The target is azurin, with the sequence MSLRLIATTVALIGASFTAQASECEVSIDASDQMKFSTDTLSVPASCKEVTLTLNHTGSMPAQSMGHNVVITDTASVQAVGIDGMSAGLDNNYVKPGDDRVYAFTRIIGGGESASVTFSTEKMQAGGDYSFICSFPGHWAIMKGKFEFK

The starting binder has the sequence GEETDVEYDDRKIRISKRLIRGNKRILRMSKALKAAYPRPKKVYERLIRALKKLIRELKRDLREYKRLLREAQ

Modelled complex:
Amino acid sequence: MSLRLIATTVALIGASFTAQASECEVSIDASDQMKFSTDTLSVPASCKEVTLTLNHTGSMPAQSMGHNVVITDTASVQAVGIDGMSAGLDNNYVKPGDDRVYAFTRIIGGGESASVTFSTEKMQAGGDYSFICSFPGHWAIMKGKFEFK
Amino acid sequence: GEETDVEYDDRKIRISKRLIRGNKRILRMSKALKAAYPRPKKVYERLIRALKKLIRELKRDLREYKRLLREAQ
Repeated sequence: MSLRLIATTVALIGASFTAQASECEVSIDASDQMKFSTDTLSVPASCKEVTLTLNHTGSMPAQSMGHNVVITDTASVQAVGIDGMSAGLDNNYVKPGDDRVYAFTRIIGGGESASVTFSTEKMQAGGDYSFICSFPGHWAIMKGKFEFK
Repeated sequence: GEETDVEYDDRKIRISKRLIRGNKRILRMSKALKAAYPRPKKVYERLIRALKKLIRELKRDLREYKRLLREAQ
């Protein structure tokens, strides 16, 4: 047995983590200007799980300028947003058990970060998905395309 | 069962009314936040303009669904 076999096994484990982390991980910033840093998030349809990280780069509190990221069908954005308002801040402005929502982060205030890891089992390659902030009203101007291709 | 044209139009009217009511609540909240946080005033003004535009579009859709319902009867 050569020392190369042991080193190869360690490298494969490390490479697997690195590759998984880079292509199925996305991050996005949201600000006191009520803006996301990009209008598009994209992961390959080969991702079985996605990790999404939101950074709030502002300073305002969650109660007045809170942000989250909600992944939903594009046709459902208004209904998800309205139902989220009724769910309240304690439910992160997402209706509990909302089947139109594939994933969401908690609501955060300025200087905070939040992550979610979610299964793509219910998503279809090339589907019409959006990411929004569901804080009441924000989804009218804080939205973009979630690409799963 | 398949939904009839009358049932479809009636359902769309109910949905439109609910969305209009919800967006009007959000507009009131946005105006209150604008009054409370003057430093980001332009940000809330942008949101308020977008919400007003959305409400106008929803009211237009509601009028169309009501017209279609009347023609289906």

All structures and binding outcomes here are computational predictions, and none has been measured.

What happens when the starting binder takes I26E, M29W, V43E and R46Y together?

Predicted binding is much weaker, and the mutant has no reliable bound structure. In the starting binder, Ile26 and Met29 cover the hydrophobic surface around azurin's Pro136, Val43 lies against the target's Gln33 and Met34, and Arg46 hydrogen-bonds to their backbone. Putting charged glutamates on a largely nonpolar surface is a plausible cost, though no single substitution can be blamed. The starting design remains the parent, the best design so far and the basis of the next mutant.

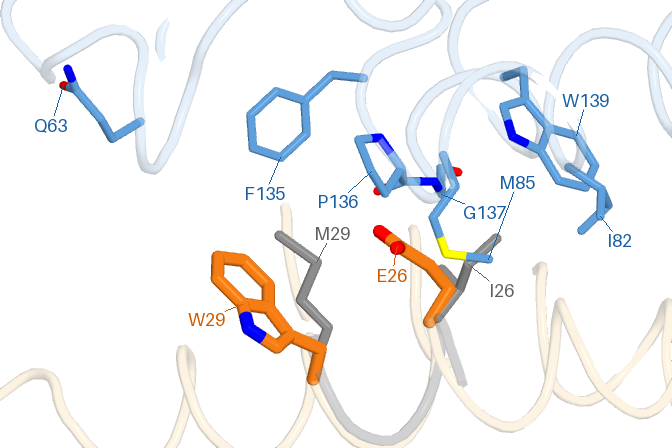
I26E and M29W are overlaid on the parent's pose near azurin's Met85, Phe135 and Pro136, with old side chains gray, new ones orange and target residues blue. Only one of the repeated predictions is pictured each time, with dashes for its possible hydrogen bonds; a bond that most other predictions lack is treated as absent in the text.

How does L47Y fare on its own?

It is predicted to impair binding severely. Leu47, on the binder's second helix, nestles among azurin's Met34, Gly137 and Ile141. The mutant cannot be placed with confidence, but a reasonable inference is that tyrosine's rigid ring and hydroxyl fit poorly in a space suited to an aliphatic side chain.

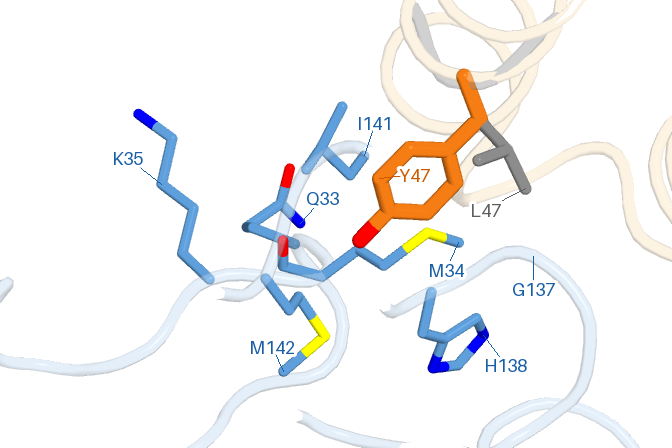
L47Y is overlaid on the parent's pose beside azurin's Met34, Gly137 and Ile141.

What does Y44T do?

Predicted binding becomes far weaker, with no dependable model of the complex. The parent's Tyr44 rests against azurin's Met34 and Met65 and hydrogen-bonds to the backbone of the target's Ser64. Aromatic rings pair well with methionine, and threonine is probably too short to supply either the packing or the bond.

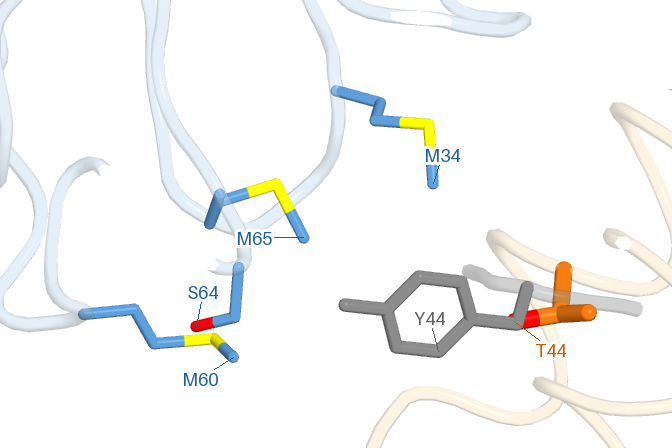
Y44T is shown with azurin's Met34, Ser64 and Met65.

What is the effect of pairing R18H with L47W?

The pair is predicted to impair binding greatly. In the parent, Arg18 forms a salt bridge with azurin's Asp83, and Leu47 sits by the target's Met34 and Ile141. The mutant's contacts are uncertain. Crowding by tryptophan would agree with the L47Y result, but its effect cannot be separated from that of R18H.

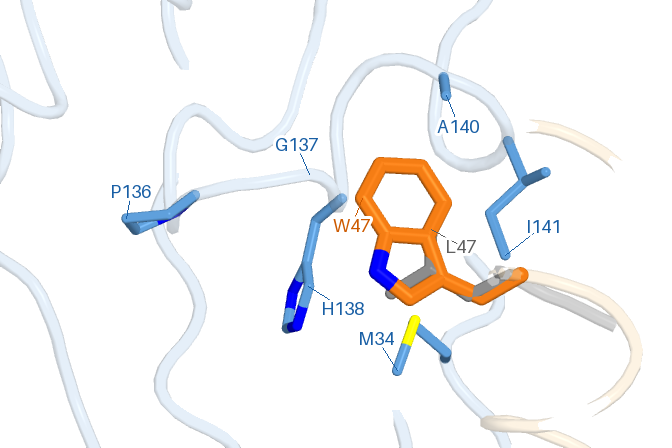
L47W is superimposed on the parent's pose near azurin's Met34, His138 and Ile141.

How does the binder respond to Y37Q and L54V?

Its predicted binding is much weaker, and no convincing complex emerges. The parent's Tyr37, in the loop between the helices, contacts azurin's Met60 and Ser64, while Leu54 on the second helix meets the target's Gln78 and Trp139. Both substitutions remove nonpolar surface, which may loosen opposite ends of the interface.

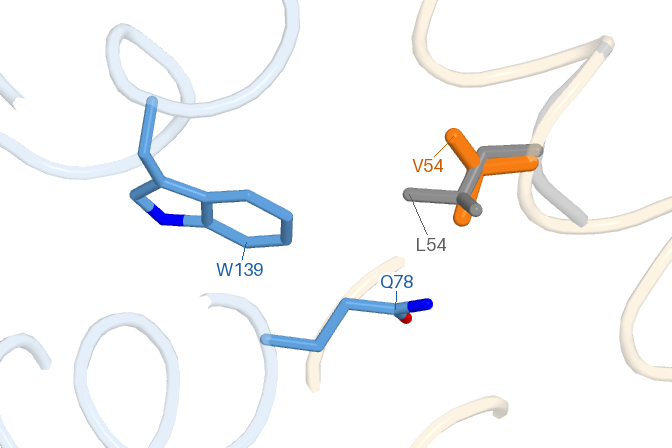
L54V is overlaid on the parent's pose next to azurin's Gln78 and Trp139.

What follows from the single substitution L51I?

Predicted binding is much stronger, and this mutant becomes the parent. Leucine and isoleucine at this second-helix position both merely graze azurin's Gly137 and Ala140, so the contacts do not explain the gain. Isoleucine branches closer to the backbone, which might subtly alter how the helix sits.

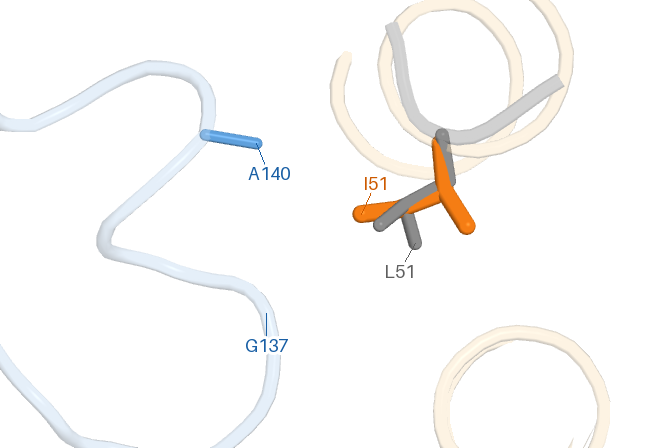
L51I is shown beside azurin's Gly137 and Ala140.

With Ile51 in place, what do R25L, I26R, L47N and L54M do?

They are predicted to impair binding sharply, leaving the mutant's placement unresolved. The parent's Arg25 and Ile26 contact azurin's Met85, its Leu47 meets the target's Met34 and Ile141, and its Leu54 reaches the target's Trp139. Arginine at 26 and asparagine at 47 would bring charge and polarity into hydrophobic sites, a likely penalty, although the other substitutions may contribute.

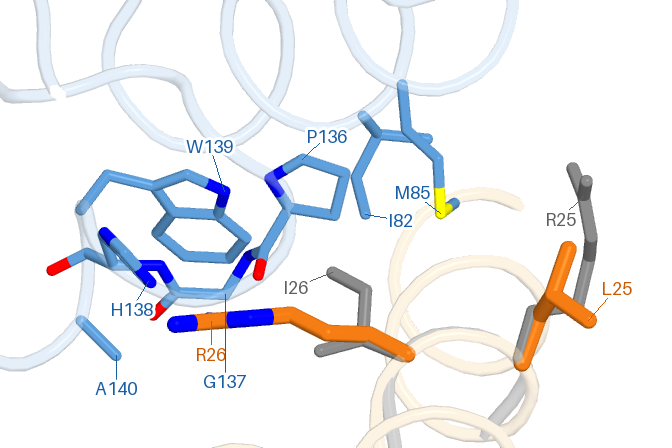
I26R and R25L are superimposed on the parent's pose near azurin's Met85, Pro136 and Trp139.

What comes of combining I26A and V43S?

The combination is predicted to improve binding greatly, and both substitutions are carried forward. The binder's Ala26 keeps contact with azurin's Met85 and Trp139 but gives up Pro136 and Gly137, while Ser43 keeps the target's Gln33 and loses Met34. Some packing by the binder's Met29, Leu47 and Leu54 also goes. In exchange, its Asn23 gains hydrogen bonds to azurin's Gln78 and Trp139, and its Leu19 reaches the target's Ala79. A smaller residue at 26 may let the first helix settle differently, though this pair alone cannot assign the credit.

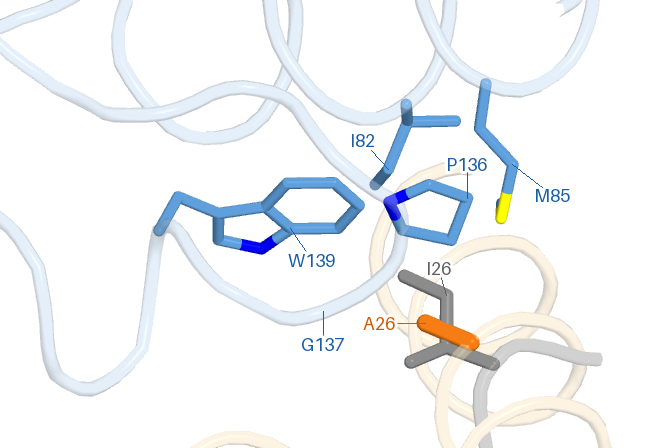
I26A is shown with azurin's Met85, Pro136, Gly137 and Trp139.

How does a mutant with I51L and L54H compare with this parent?

Its predicted binding is weaker. The binder's His54 touches azurin's Gln78 and Ala140 as leucine does, and Leu51 keeps the target's Gly137 while adding Ala140, so lost contacts do not account for the decline. Undoing the favorable L51I is a likely cause, and the more polar histidine may also matter.

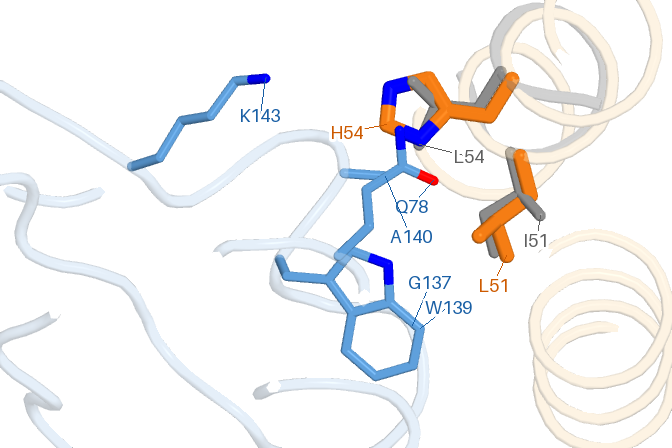
L54H and I51L appear with azurin's Gln78, Gly137 and Ala140.

What is the outcome of G22I, N23L, Y44V and L54Q?

Predicted binding is far weaker, with no trustworthy bound arrangement. Leucine cannot make the side-chain hydrogen bonds that link the parent's Asn23 to azurin's Gln78 and Trp139, and valine lacks the ring that Tyr44 lays against the target's methionines. The mutant also adds bulk at 22, near azurin's Ile82, and polarity at 54. Any of these could contribute.

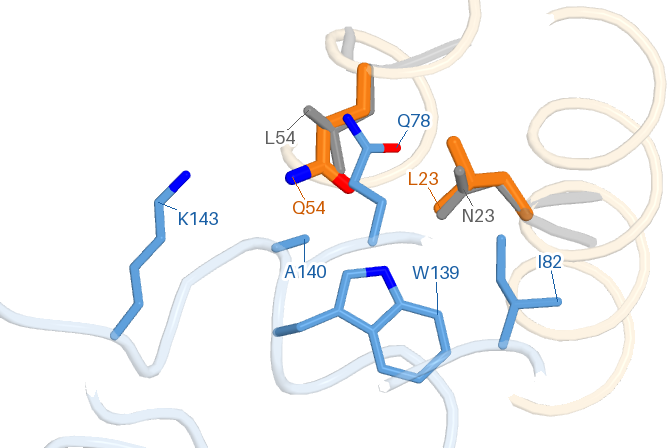
L54Q and N23L are overlaid on the parent's pose by azurin's Gln78, Ile82 and Trp139.

What about R25E, A26Y, L33E and Y44F?

This set is predicted to impair binding heavily. The binder's Tyr26 spreads across azurin's Ile82, Met85, Pro136, Gly137 and Trp139, but Asn23 loses its bond to that tryptophan and Leu19 leaves the target's Ala79. Glu25 in the binder drops the hydrogen bond to azurin's Ser86, Phe44 drops the one to the target's Ser64 backbone, and Glu33 no longer meets the target's Phe135. The large ring at 26 may make its contacts at the expense of its neighbors.

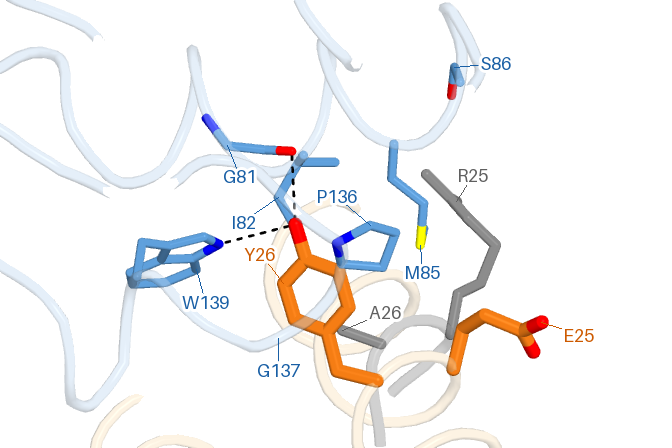
A26Y and R25E are shown with azurin's Ile82, Met85, Ser86 and Trp139.

How do L19V, N23G, Y37H and L58V affect the design?

They leave predicted binding much weaker. The binder's Val19 only skims azurin's Gln78 and Ile82, Gly23 loses the hydrogen bonds to the target's Gln78 and Trp139, and Val58 makes no lasting contact. His37 still meets the target's Met60 and Ser64. The losses therefore center on the binder's first helix, which glycine may also destabilize.

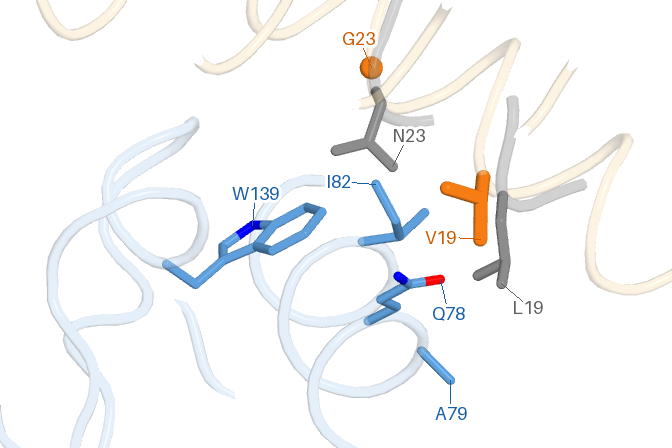
L19V and N23G appear beside azurin's Gln78, Ala79, Ile82 and Trp139.

What happens when S43V alone restores the original valine?

Predicted binding is about the same, so the parent keeps Ser43. Valine regains contact with azurin's Met34, while the binder's Arg46 loses its contact with the target's Lys35. Since either residue serves at 43, the earlier gain from I26A and V43S can be attributed mainly to I26A.

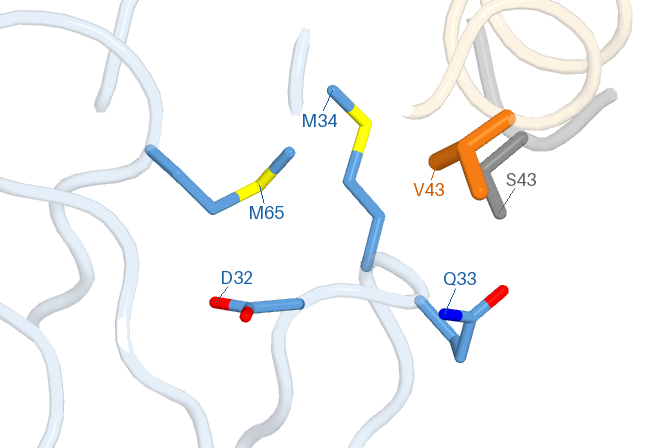
S43V is shown next to azurin's Gln33 and Met34.

What results from A26Q, M29F, R39S and I51Y?

Much weaker binding is predicted. The binder's Gln26 and Tyr51 both add hydrogen bonds to the backbone of azurin's Gly137, Phe29 adds contact with the target's Phe135, and position 39 stays peripheral. Yet, as in the Tyr26 mutant, the binder's Asn23 loses its bond to azurin's Trp139 and Leu19 parts from the target's Ala79. Larger side chains here may disturb the seating of the first helix, even as they touch more of the target.

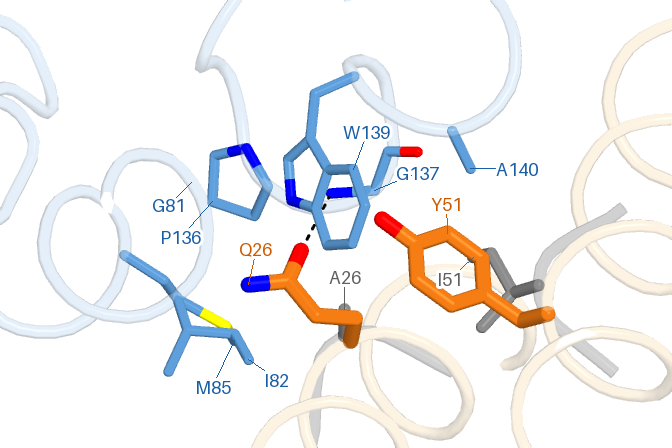
A26Q and I51Y are shown with azurin's Met85, Gly137, Trp139 and Ala140.

How does the combination of R18H, P40Y, S43V and L58N fare?

Predicted binding is stronger, and all four substitutions pass into the new parent. Arg18 has no persistent target contact in the outgoing parent, whereas His18 lies against azurin's Ile82 and hydrogen-bonds to Asp83. In the binder's loop, Tyr40 keeps the target's Met60 and trades Met65 for packing and a hydrogen bond with Asp32. The binder's Asn58 bonds to azurin's Gln78, and Val43 again meets the target's Met34. New polar contacts around the rim plausibly help, but none is tested alone.

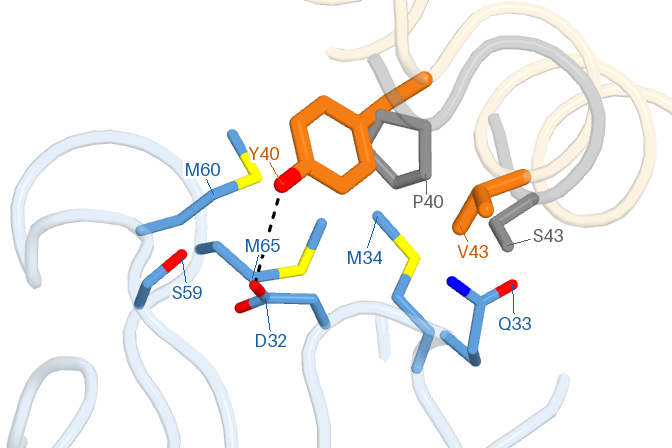
P40Y and S43V appear with azurin's Asp32, Gln33, Met34 and Met60.

What do G22M, R25Q, L47W and L54H do to this parent?

They are predicted to impair binding drastically, and the mutant finds no well-defined position on azurin. Tryptophan replaces a leucine fitted against the target's Met34, Gly137, His138 and Ile141, echoing the earlier aromatic substitutions at 47. Added bulk at 22, histidine at 54 or removal of the arginine that bonds to azurin's Ser86 could also play a part.

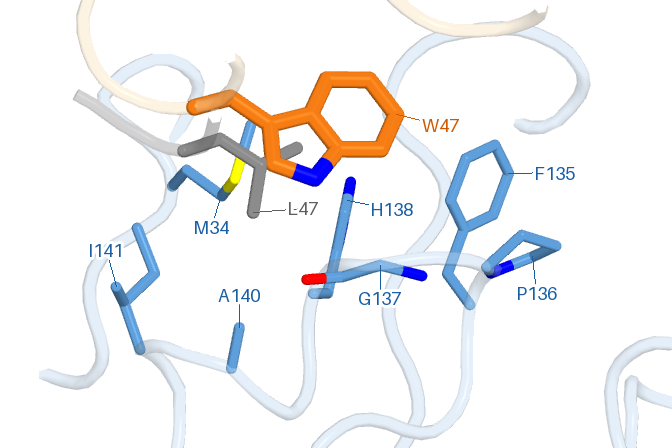
L47W is shown among azurin's Met34, Gly137, His138 and Ile141.

What is the net effect of L19F, R25T, Y37A and L47M?

Predicted binding is essentially unchanged, and the parent is retained. The binder's Met47 reaches the same target residues as leucine, suggesting that a flexible nonpolar chain fits where rings do not. Its Phe19 likewise preserves contact with azurin's Gln78, Ala79 and Ile82. Thr25 loses the bond to the target's Ser86, and Ala37 leaves the target's Ser64 and only brushes Met60. Those contacts may be dispensable, or their loss may be offset by the other substitutions.

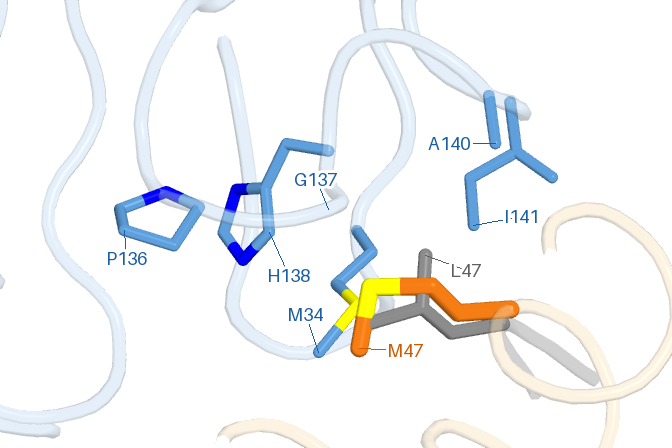
L47M is shown among azurin's Met34, Gly137, His138 and Ile141.

What does G22I do by itself?

It makes predicted binding far weaker. The parent's Gly22 scarcely meets azurin's Ile82 and Met85, whereas isoleucine presses against both. Meanwhile the binder's His18 and Asn23 lose their hydrogen bonds to the target's Asp83 and Trp139, respectively, and Leu19 loses the target's Ala79. The new side chain appears to act as a wedge between the first helix and azurin.

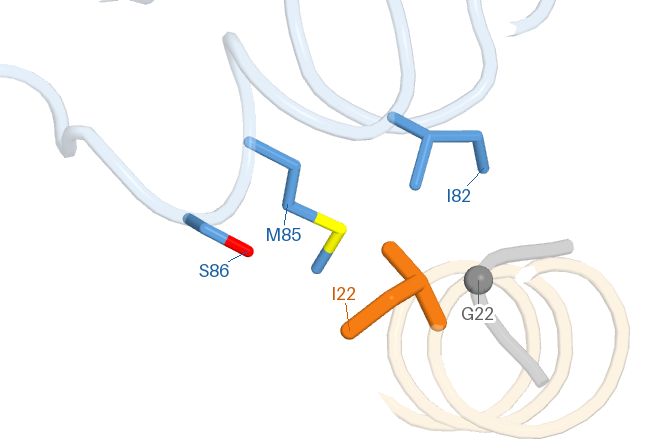
G22I appears beside azurin's Ile82, Met85 and Ser86.

How does a mutant carrying G22Y, Y37F, Y40V and N58S compare?

Its predicted binding is much weaker. The binder's Tyr22 makes broad contact and hydrogen-bonds to azurin's Trp139 and Gly137 backbone, but its neighbors His18, Leu19 and Asn23 all lose interactions, much as with G22I. The substitutions at 37, 40 and 58 also remove hydrogen bonds to the target's Ser64, Asp32 and Gln78, respectively, so crowding at 22 may be only part of the cause.

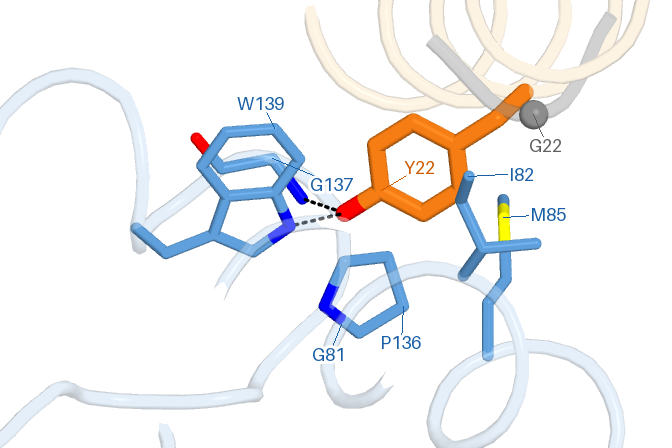
G22Y is shown with azurin's Ile82, Met85, Gly137 and Trp139.

The best design overall carries R18H, I26A, P40Y, L51I and L58N, with position 43 back at valine. Its interface is modelled with confidence, and its predicted binding is much stronger than that of the starting binder. Its sequence is GEETDVEYDDRKIRISKHLIRGNKRALRMSKALKAAYPRYKKVYERLIRAIKKLIRENKRDLREYKRLLREAQ

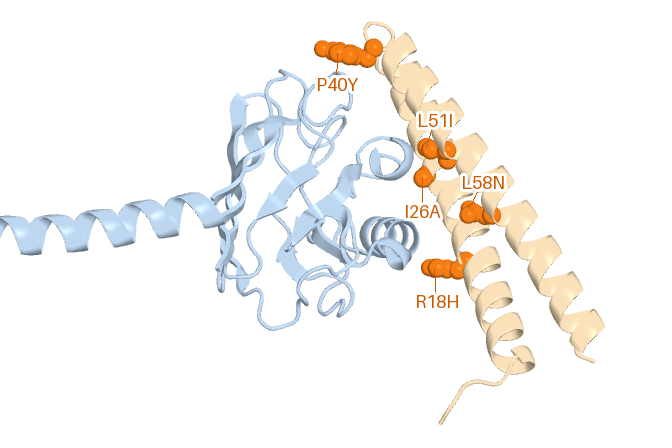
The final complex shows azurin in pale blue and the binder in pale orange, with side chains that differ from the start as orange spheres.

The predictions favor a binder that covers azurin's methionine-rich hydrophobic surface with side chains of well-matched size. On the binder's second helix, that means tyrosine at 44 against the target's Met34 and Met65, leucine or perhaps methionine at 47 beside the target's Ile141, and isoleucine at 51. Position 43 accepts valine or serine.

On the first helix, the predictions favor glycine at 22 and alanine at 26, facing azurin's Met85. Their small size seems to let the binder's Leu19 pack closely and its Asn23 hydrogen-bond to the target's Gln78 and Trp139. Around the rim, the binder's His18, Tyr40 and Asn58 are favored as a group, pairing with azurin's Asp83, Asp32 and Gln78.

The clearest things to avoid are bulk at 22, an aromatic ring at 47 and a short side chain at 44. Mutants with several substitutions also argue, less directly, against large or charged residues at 26 and against removing Asn23. A side chain that touches more of azurin can still weaken predicted binding when its neighbors lose their own contacts.